Interviewer: The target is a transcriptional regulator from Burkholderiaceae, possibly just one domain of it: MEFEYRGFNIECAASLGGAGFAGSASVRRVSNERDEPFESGTLKLFPTSLQAINYARVWAEIWCDTQLDTARPAAMLKRR

The starting nanobody, numbered sequentially along its chain, is: EVQLVESGGGLVQAGGSLRLSCVASGITISNHFMAWYRQPPGNERDWVATIVKKQERYADSVKGRFTVSRDNAKNTLYLQMNSLEPEDTATYYCWDLNEFIWGQGTLVTVSS

This is the structural model for those sequences.
Amino acid sequence: MEFEYRGFNIECAASLGGAGFAGSASVRRVSNERDEPFESGTLKLFPTSLQAINYARVWAEIWCDTQLDTARPAAMLKRR
Amino acid sequence: EVQLVESGGGLVQAGGSLRLSCVASGITISNHFMAWYRQPPGNERDWVATIVKKQERYADSVKGRFTVSRDNAKNTLYLQMNSLEPEDTATYYCWDLNEFIWGQGTLVTVSS
Repeated sequence: MEFEYRGFNIECAASLGGAGFAGSASVRRVSNERDEPFESGTLKLFPTSLQAINYARVWAEIWCDTQLDTARPAAMLKRR
Repeated sequence: EVQLVESGGGLVQAGGSLRLSCVASGITISNHFMAWYRQPPGNERDWVATIVKKQERYADSVKGRFTVSRDNAKNTLYLQMNSLEPEDTATYYCWDLNEFIWGQGTLVTVSS
């Protein structure tokens, strides 16, 4: 699964591993797709591949939000 | 059994410092997306700080005062809290997004 979220391109996958399916996410900025992606590594196990992919999506969106919300300088929201 | 256990909370006067610890067992957290959250009395959990690999991020309200770090040899996440204010009073929780687990929390009370 591949999609765009808040200026990032997110790729999510799941693989069968051990007692279930494990998801992973690969995230890179749309403006610089040649950069090394940020990899989640293997995430928690789920009974189905769909659940594992959905969790990888949640992980990636939270990671993107953390980059954007903490990467905004306080000056952008400074008082007038 | 997979656990995160916070410690180091307590009563401290405004302007003081505390270091919180979050010891992980049953998993290795060295490359995980880890975070600190806090819940002030009667309020919802608020994000405080995040560490993932070598990236650190902080809420604006704690930037410059709090430092998140990780000791891989001890499988432990830390939160160093300096220049504490009464508004920092809360139960502090450790969170692992890779495994979706929370610790039990440690109470920090900052008196004026």

Designer: All structures and outcomes here are computed rather than measured, so real binding may differ.

Interviewer: What happens with N98D and F100I in the binder's CDR3?

Designer: The mutant ranks far lower. In the parent sequence, Asn98 hydrogen-bonds to the target's Trp59 and the backbone of Ser40 and Lys44, while Phe100 rests against target Tyr55. The mutant cannot be placed reliably, and either swap could be responsible.

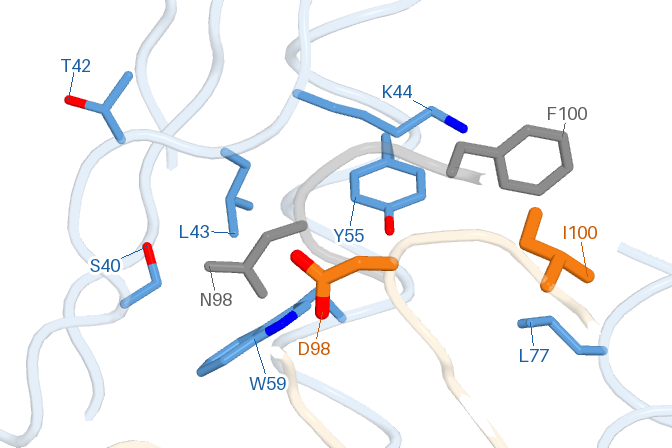
N98D and F100I near target Ser40, Lys44, Tyr55 and Trp59, with old side chains gray, new ones orange and target residues blue. The close-ups each come from a single predicted structure, whose polar contacts are dashed; the text goes by what most predictions agree on, which may be fewer bonds.

Interviewer: And Q55E, in CDR2?

Designer: Predicted affinity is much lower. The binder's Gln55 lies against target Phe38 and hydrogen-bonds to Gln67. Glutamate has a similar shape but adds a charge and lacks the amide donor, which may be why no convincing complex emerges.

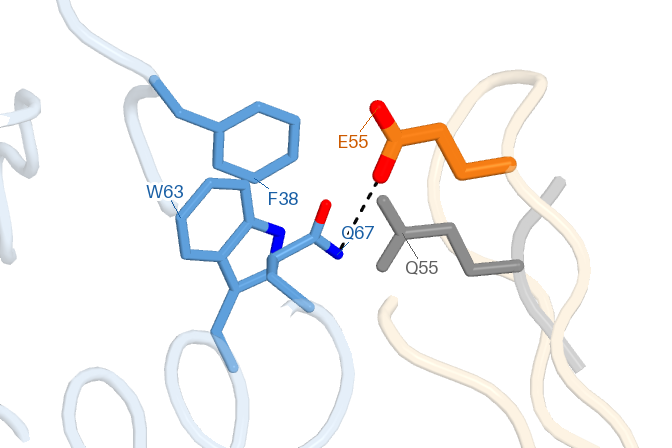
Q55E beside target Phe38, Trp63 and Gln67.

Interviewer: How do L97T and N98Q fare together?

Designer: They are predicted to weaken binding greatly. In CDR3, Leu97 touches the target's helical Trp59 and Ile62, and its backbone hydrogen-bonds to Tyr55. Threonine offers less nonpolar surface, and glutamine may overreach Asn98's partners, but the mutant's placement is too uncertain to tell.

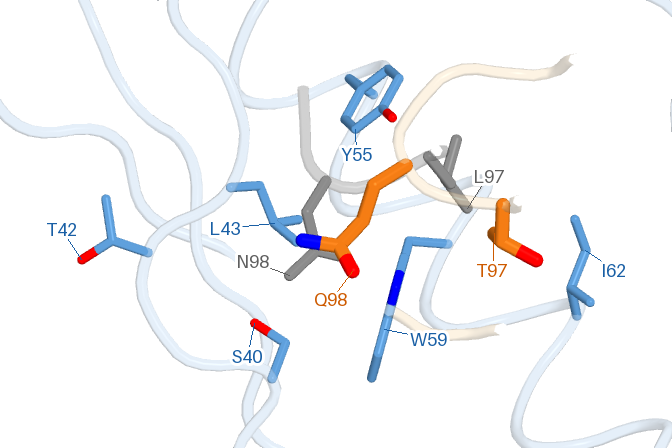
L97T and N98Q with target Ser40, Leu43, Tyr55, Trp59 and Ile62.

Interviewer: What about F33L in CDR1 with R57Y in CDR2?

Designer: That pair is far inferior by the score. The binder's Phe33 nestles against target Trp59, Ile62 and Trp63, whereas Arg57 only grazes Thr66, Gln67 and Thr70. Losing aromatic packing could matter, though there is no dependable new structure to inspect.

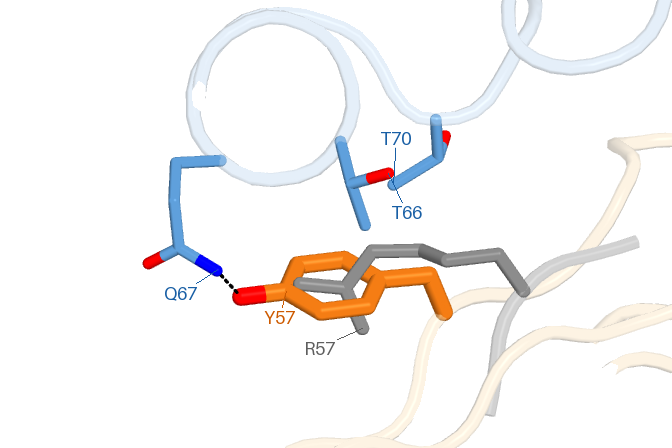
R57Y near target Thr66, Gln67 and Thr70.

Interviewer: What does K53N do in CDR2?

Designer: It ranks lower. The binder's Lys53 leans on target Phe38 and hydrogen-bonds to the Glu39 backbone. Asparagine, probably too short, loses that bond and hardly reaches the ring. Elsewhere, binder Leu97 leaves target Trp59, although binder Lys63 gains a salt bridge to Asp69.

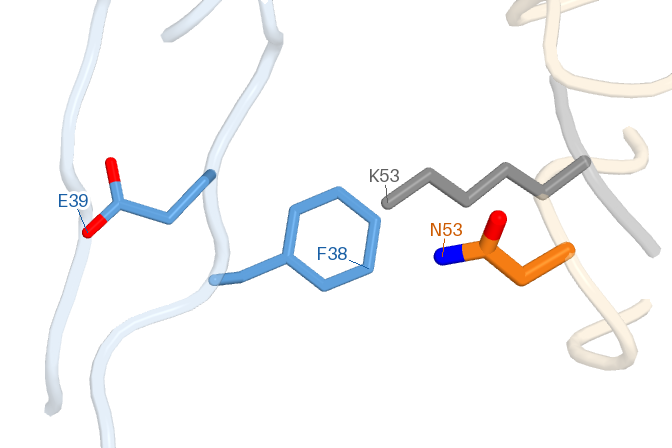
K53N beside target Phe38 and Glu39.

Interviewer: Suppose F33L comes with R57L?

Designer: This mutant is expected to be a much weaker binder. It gives up the ring facing the target's tryptophans and the charge near target Thr66 and Gln67, and finds no clear docking position. The two effects cannot be separated here.

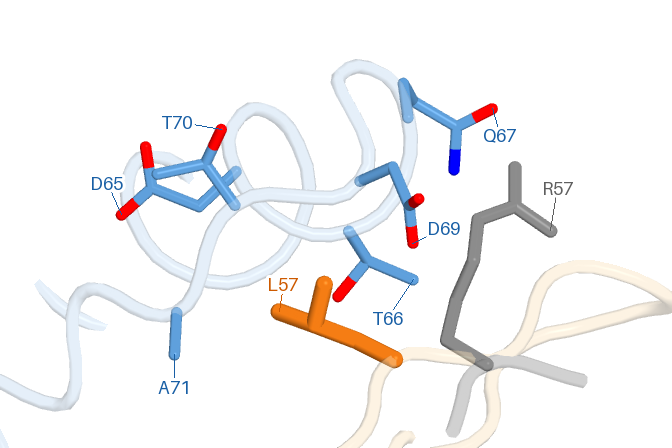
R57L among target Asp65, Thr66, Gln67, Asp69 and Thr70.

Interviewer: And R57L alone?

Designer: It also ranks far lower, with no trustworthy placement, so this swap is harmful even with binder Phe33 intact. Arg57's faint contacts don't explain so large a drop. Perhaps leucine is poorly suited to that polar stretch of the target.

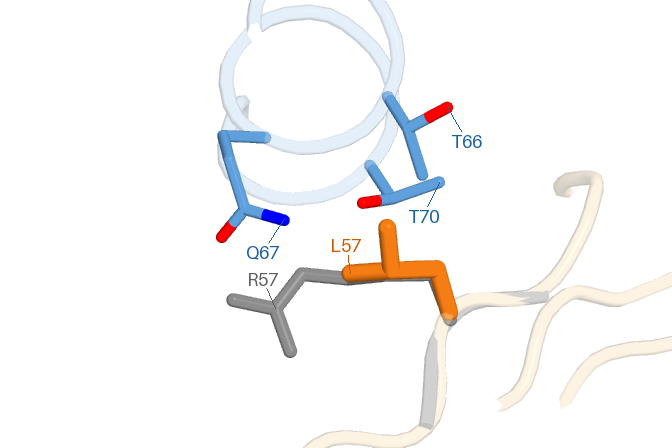
R57L laid onto the parent's pose, near target Thr66, Gln67 and Thr70.

Interviewer: What comes of W95V with N98F in CDR3?

Designer: Predicted affinity is far lower, and the binding geometry is unresolved. The binder's Trp95 only brushes target Ile62, though it might support its own loop. Phenylalanine cannot make Asn98's side-chain hydrogen bonds, a plausible cost that this pair doesn't isolate.

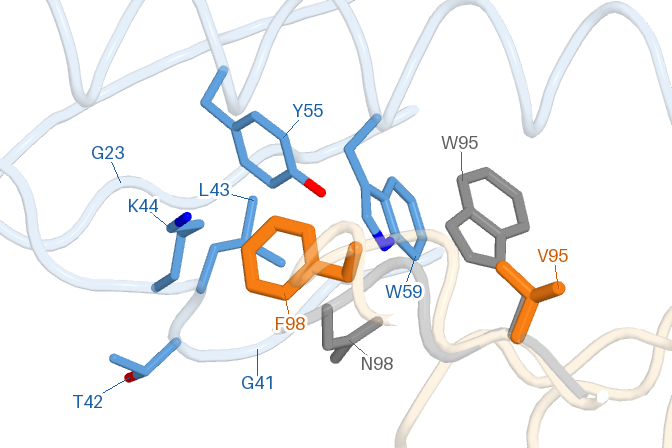
W95V and N98F laid onto the parent's pose, with target Leu43, Lys44, Tyr55 and Trp59.

Interviewer: How about L97W by itself?

Designer: It is predicted to weaken binding sharply. The binder no longer settles into a credible position. I infer that the space leucine fills beside target Trp59 and Ile62 doesn't accommodate a bulky indole.

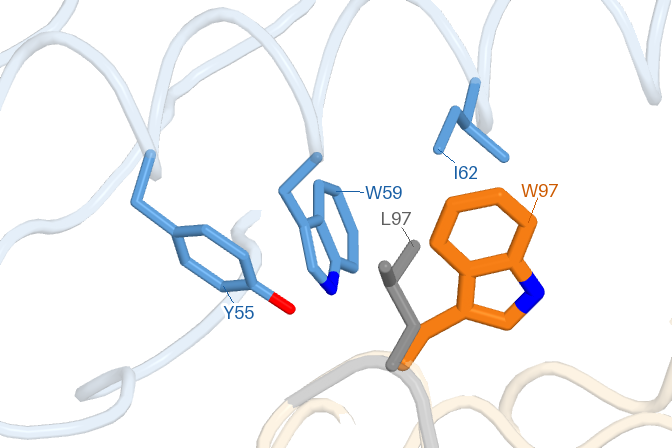
L97W laid onto the parent's pose, against target Tyr55, Trp59 and Ile62.

Interviewer: What about R57K with F100L?

Designer: This mutant ranks higher and becomes the parent sequence. Lys57 sits against target Thr66, which arginine only skims, and Leu100 keeps the contact with target Tyr55 while adding Lys44 and Met76. Binder Trp95 also meets target Pro73, although Lys53 loses its bond to the Glu39 backbone. Closer packing may explain the gain, but neither swap can take sole credit.

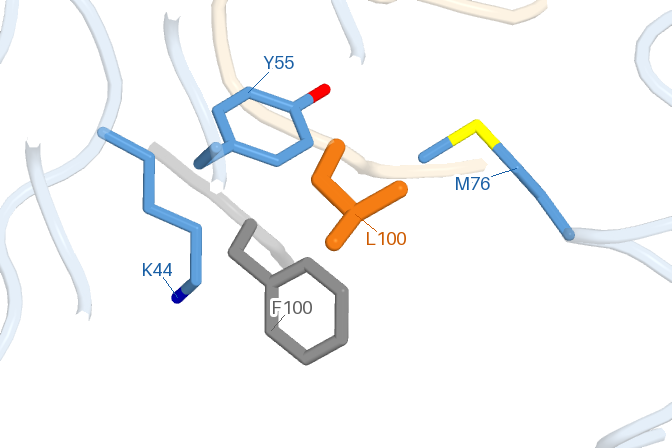
F100L with target Lys44, Tyr55 and Met76.

Interviewer: On that parent, what does L97Y do?

Designer: The result is far inferior by the score. The binder docks differently, with Tyr97 against target Phe46, Gln51 and Tyr55 and hydrogen-bonded to the Gln51 backbone. Leucine's contacts with Trp59 and Ile62 are gone, again suggesting that a large ring fits the original site poorly.

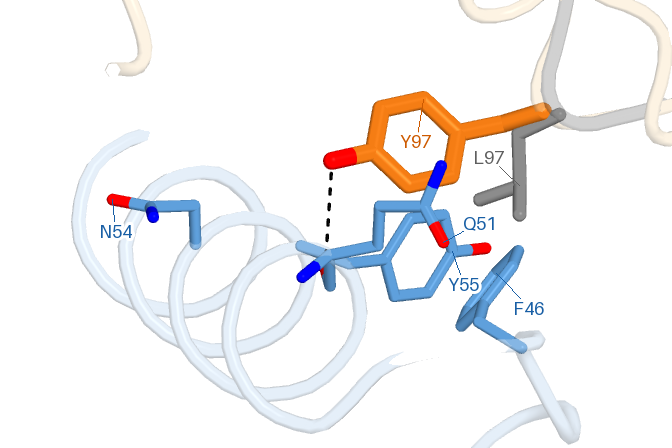
L97Y near target Phe46, Gln51 and Tyr55, with the old binder laid onto the new pose.

Interviewer: And L97F together with L100F?

Designer: Predicted affinity is much lower. The binder shifts, leaving Phe97 on target Ile62 and Phe100 on Tyr55 and Ile62. Binder Val52 picks up target Trp59, but Asn98 loses its hold on the target loop at Ser40, Leu43 and Lys44. The two rings may be displacing that anchor.

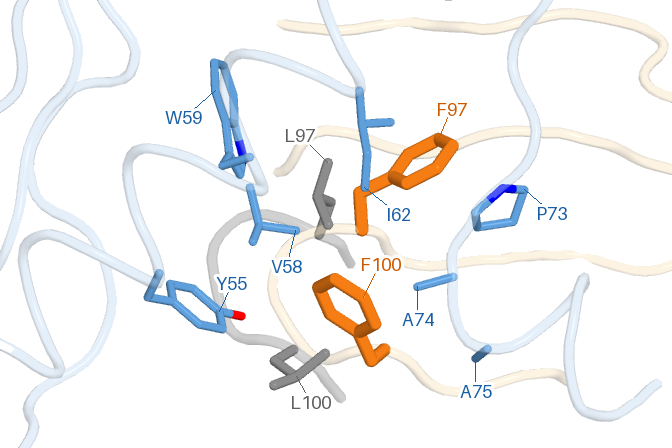
L97F and L100F with target Tyr55, Trp59 and Ile62.

Interviewer: Where does F33W with L97V land?

Designer: It ranks far lower, without a reliable bound arrangement. In this parent, Phe33 fits against target Trp59, Ile62, Trp63 and Thr66. Tryptophan might crowd that patch, or valine might fall short of the surface leucine covers.

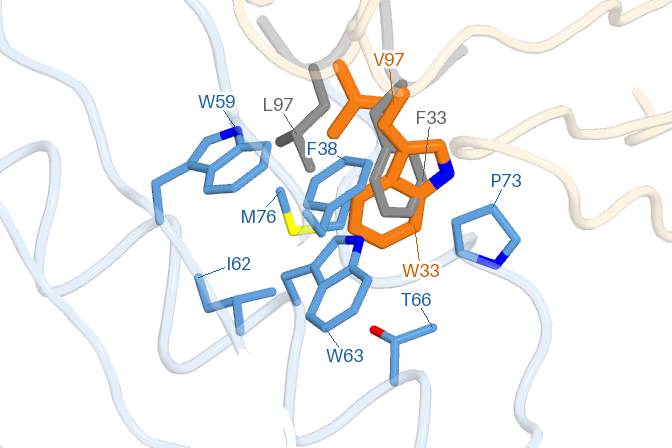
F33W and L97V near target Trp59, Ile62, Trp63 and Thr66.

Interviewer: What happens with L100D?

Designer: This mutant is expected to be a stronger binder, and it becomes the parent sequence, retaining Lys57. Asp100 still touches target Tyr55 and now forms a salt bridge with Lys44, while binder Lys57 adds a contact with Gln67. The charge pairing seems to outweigh lost packing on target Met76, and elsewhere between binder Val52, Trp95 and Leu97 and target Trp63, Pro73 and Trp59, respectively.

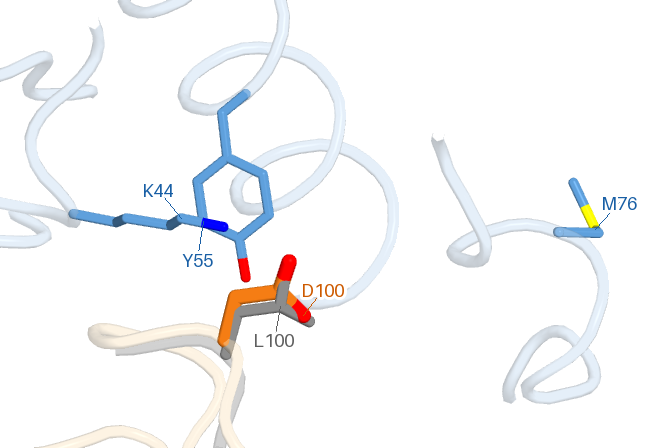
L100D with target Lys44, Tyr55 and Met76.

Interviewer: How do F33L and K57R fare?

Designer: Together they are predicted to weaken binding greatly. Leu33 keeps target Trp59 and Ile62 but loses Trp63. The binder shifts, with Arg57 lying against target Asp65 and Thr66 and hydrogen-bonding to the backbone of Thr70 and Arg72. Contacts also appear elsewhere, including binder Val52 on target Trp63, so added contacts alone don't ensure improvement. The missing ring is a plausible cause, though it isn't tested separately.

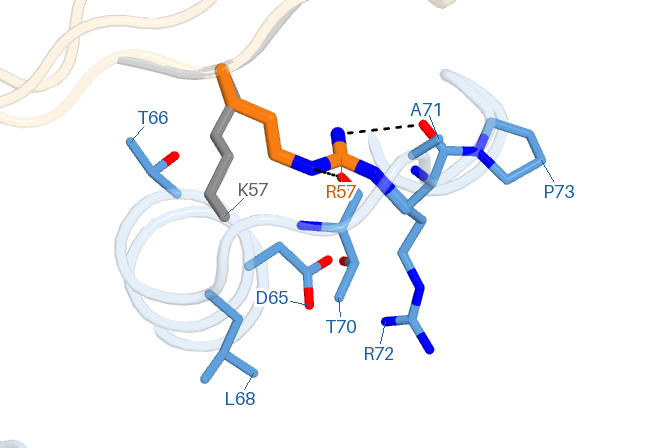
K57R near target Asp65, Thr66, Thr70 and Arg72, with the old binder laid onto the new pose.

Interviewer: And K57T?

Designer: It ranks lower. Threonine keeps the contact with target Thr66 but loses Gln67, presumably because it lacks lysine's reach. The parent sequence stays as it is.

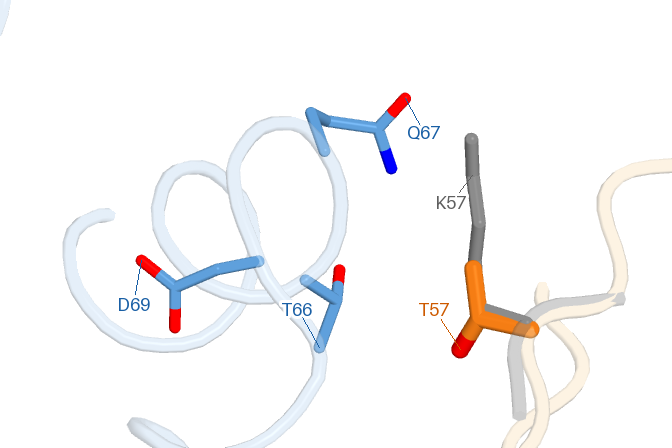
K57T beside target Thr66, Gln67 and Asp69.

Interviewer: Which design comes out best overall?

Designer: The one carrying R57K and F100D relative to the start. It ranks far higher than the starting nanobody, and its interface is predicted with moderate confidence. Its sequence is: EVQLVESGGGLVQAGGSLRLSCVASGITISNHFMAWYRQPPGNERDWVATIVKKQEKYADSVKGRFTVSRDNAKNTLYLQMNSLEPEDTATYYCWDLNEDIWGQGTLVTVSS

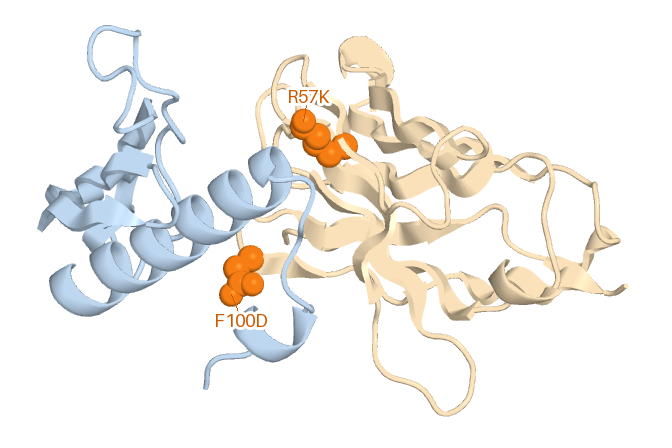
The whole complex, with the target pale blue, the binder pale orange and the R57K and F100D side chains as orange spheres.

Interviewer: What does this target want from a binder?

Designer: The predictions favor a nonpolar center with polar partners around it. On the binder, aromatic Phe33 covers the target's helical Trp59, Ile62 and Trp63, with Trp95 and medium-sized Leu97 also meeting Ile62. Binder Val52 and Lys53 cover target Phe38. Neutral amides supply hydrogen bonds, from binder Gln55 to target Gln67, and from binder Asn98 to target Trp59 and the loop backbone around Ser40.

At the edges, they favor a short acidic side chain at binder position 100, facing target Lys44, and a long, polar lysine at 57, along target Thr66 and Gln67. They disfavor large rings at 97, glutamate at 55, leucine or threonine at 57, and shortening Lys53 to asparagine. Keeping Phe33 and Asn98 also looks prudent, although every swap at those positions comes paired with another.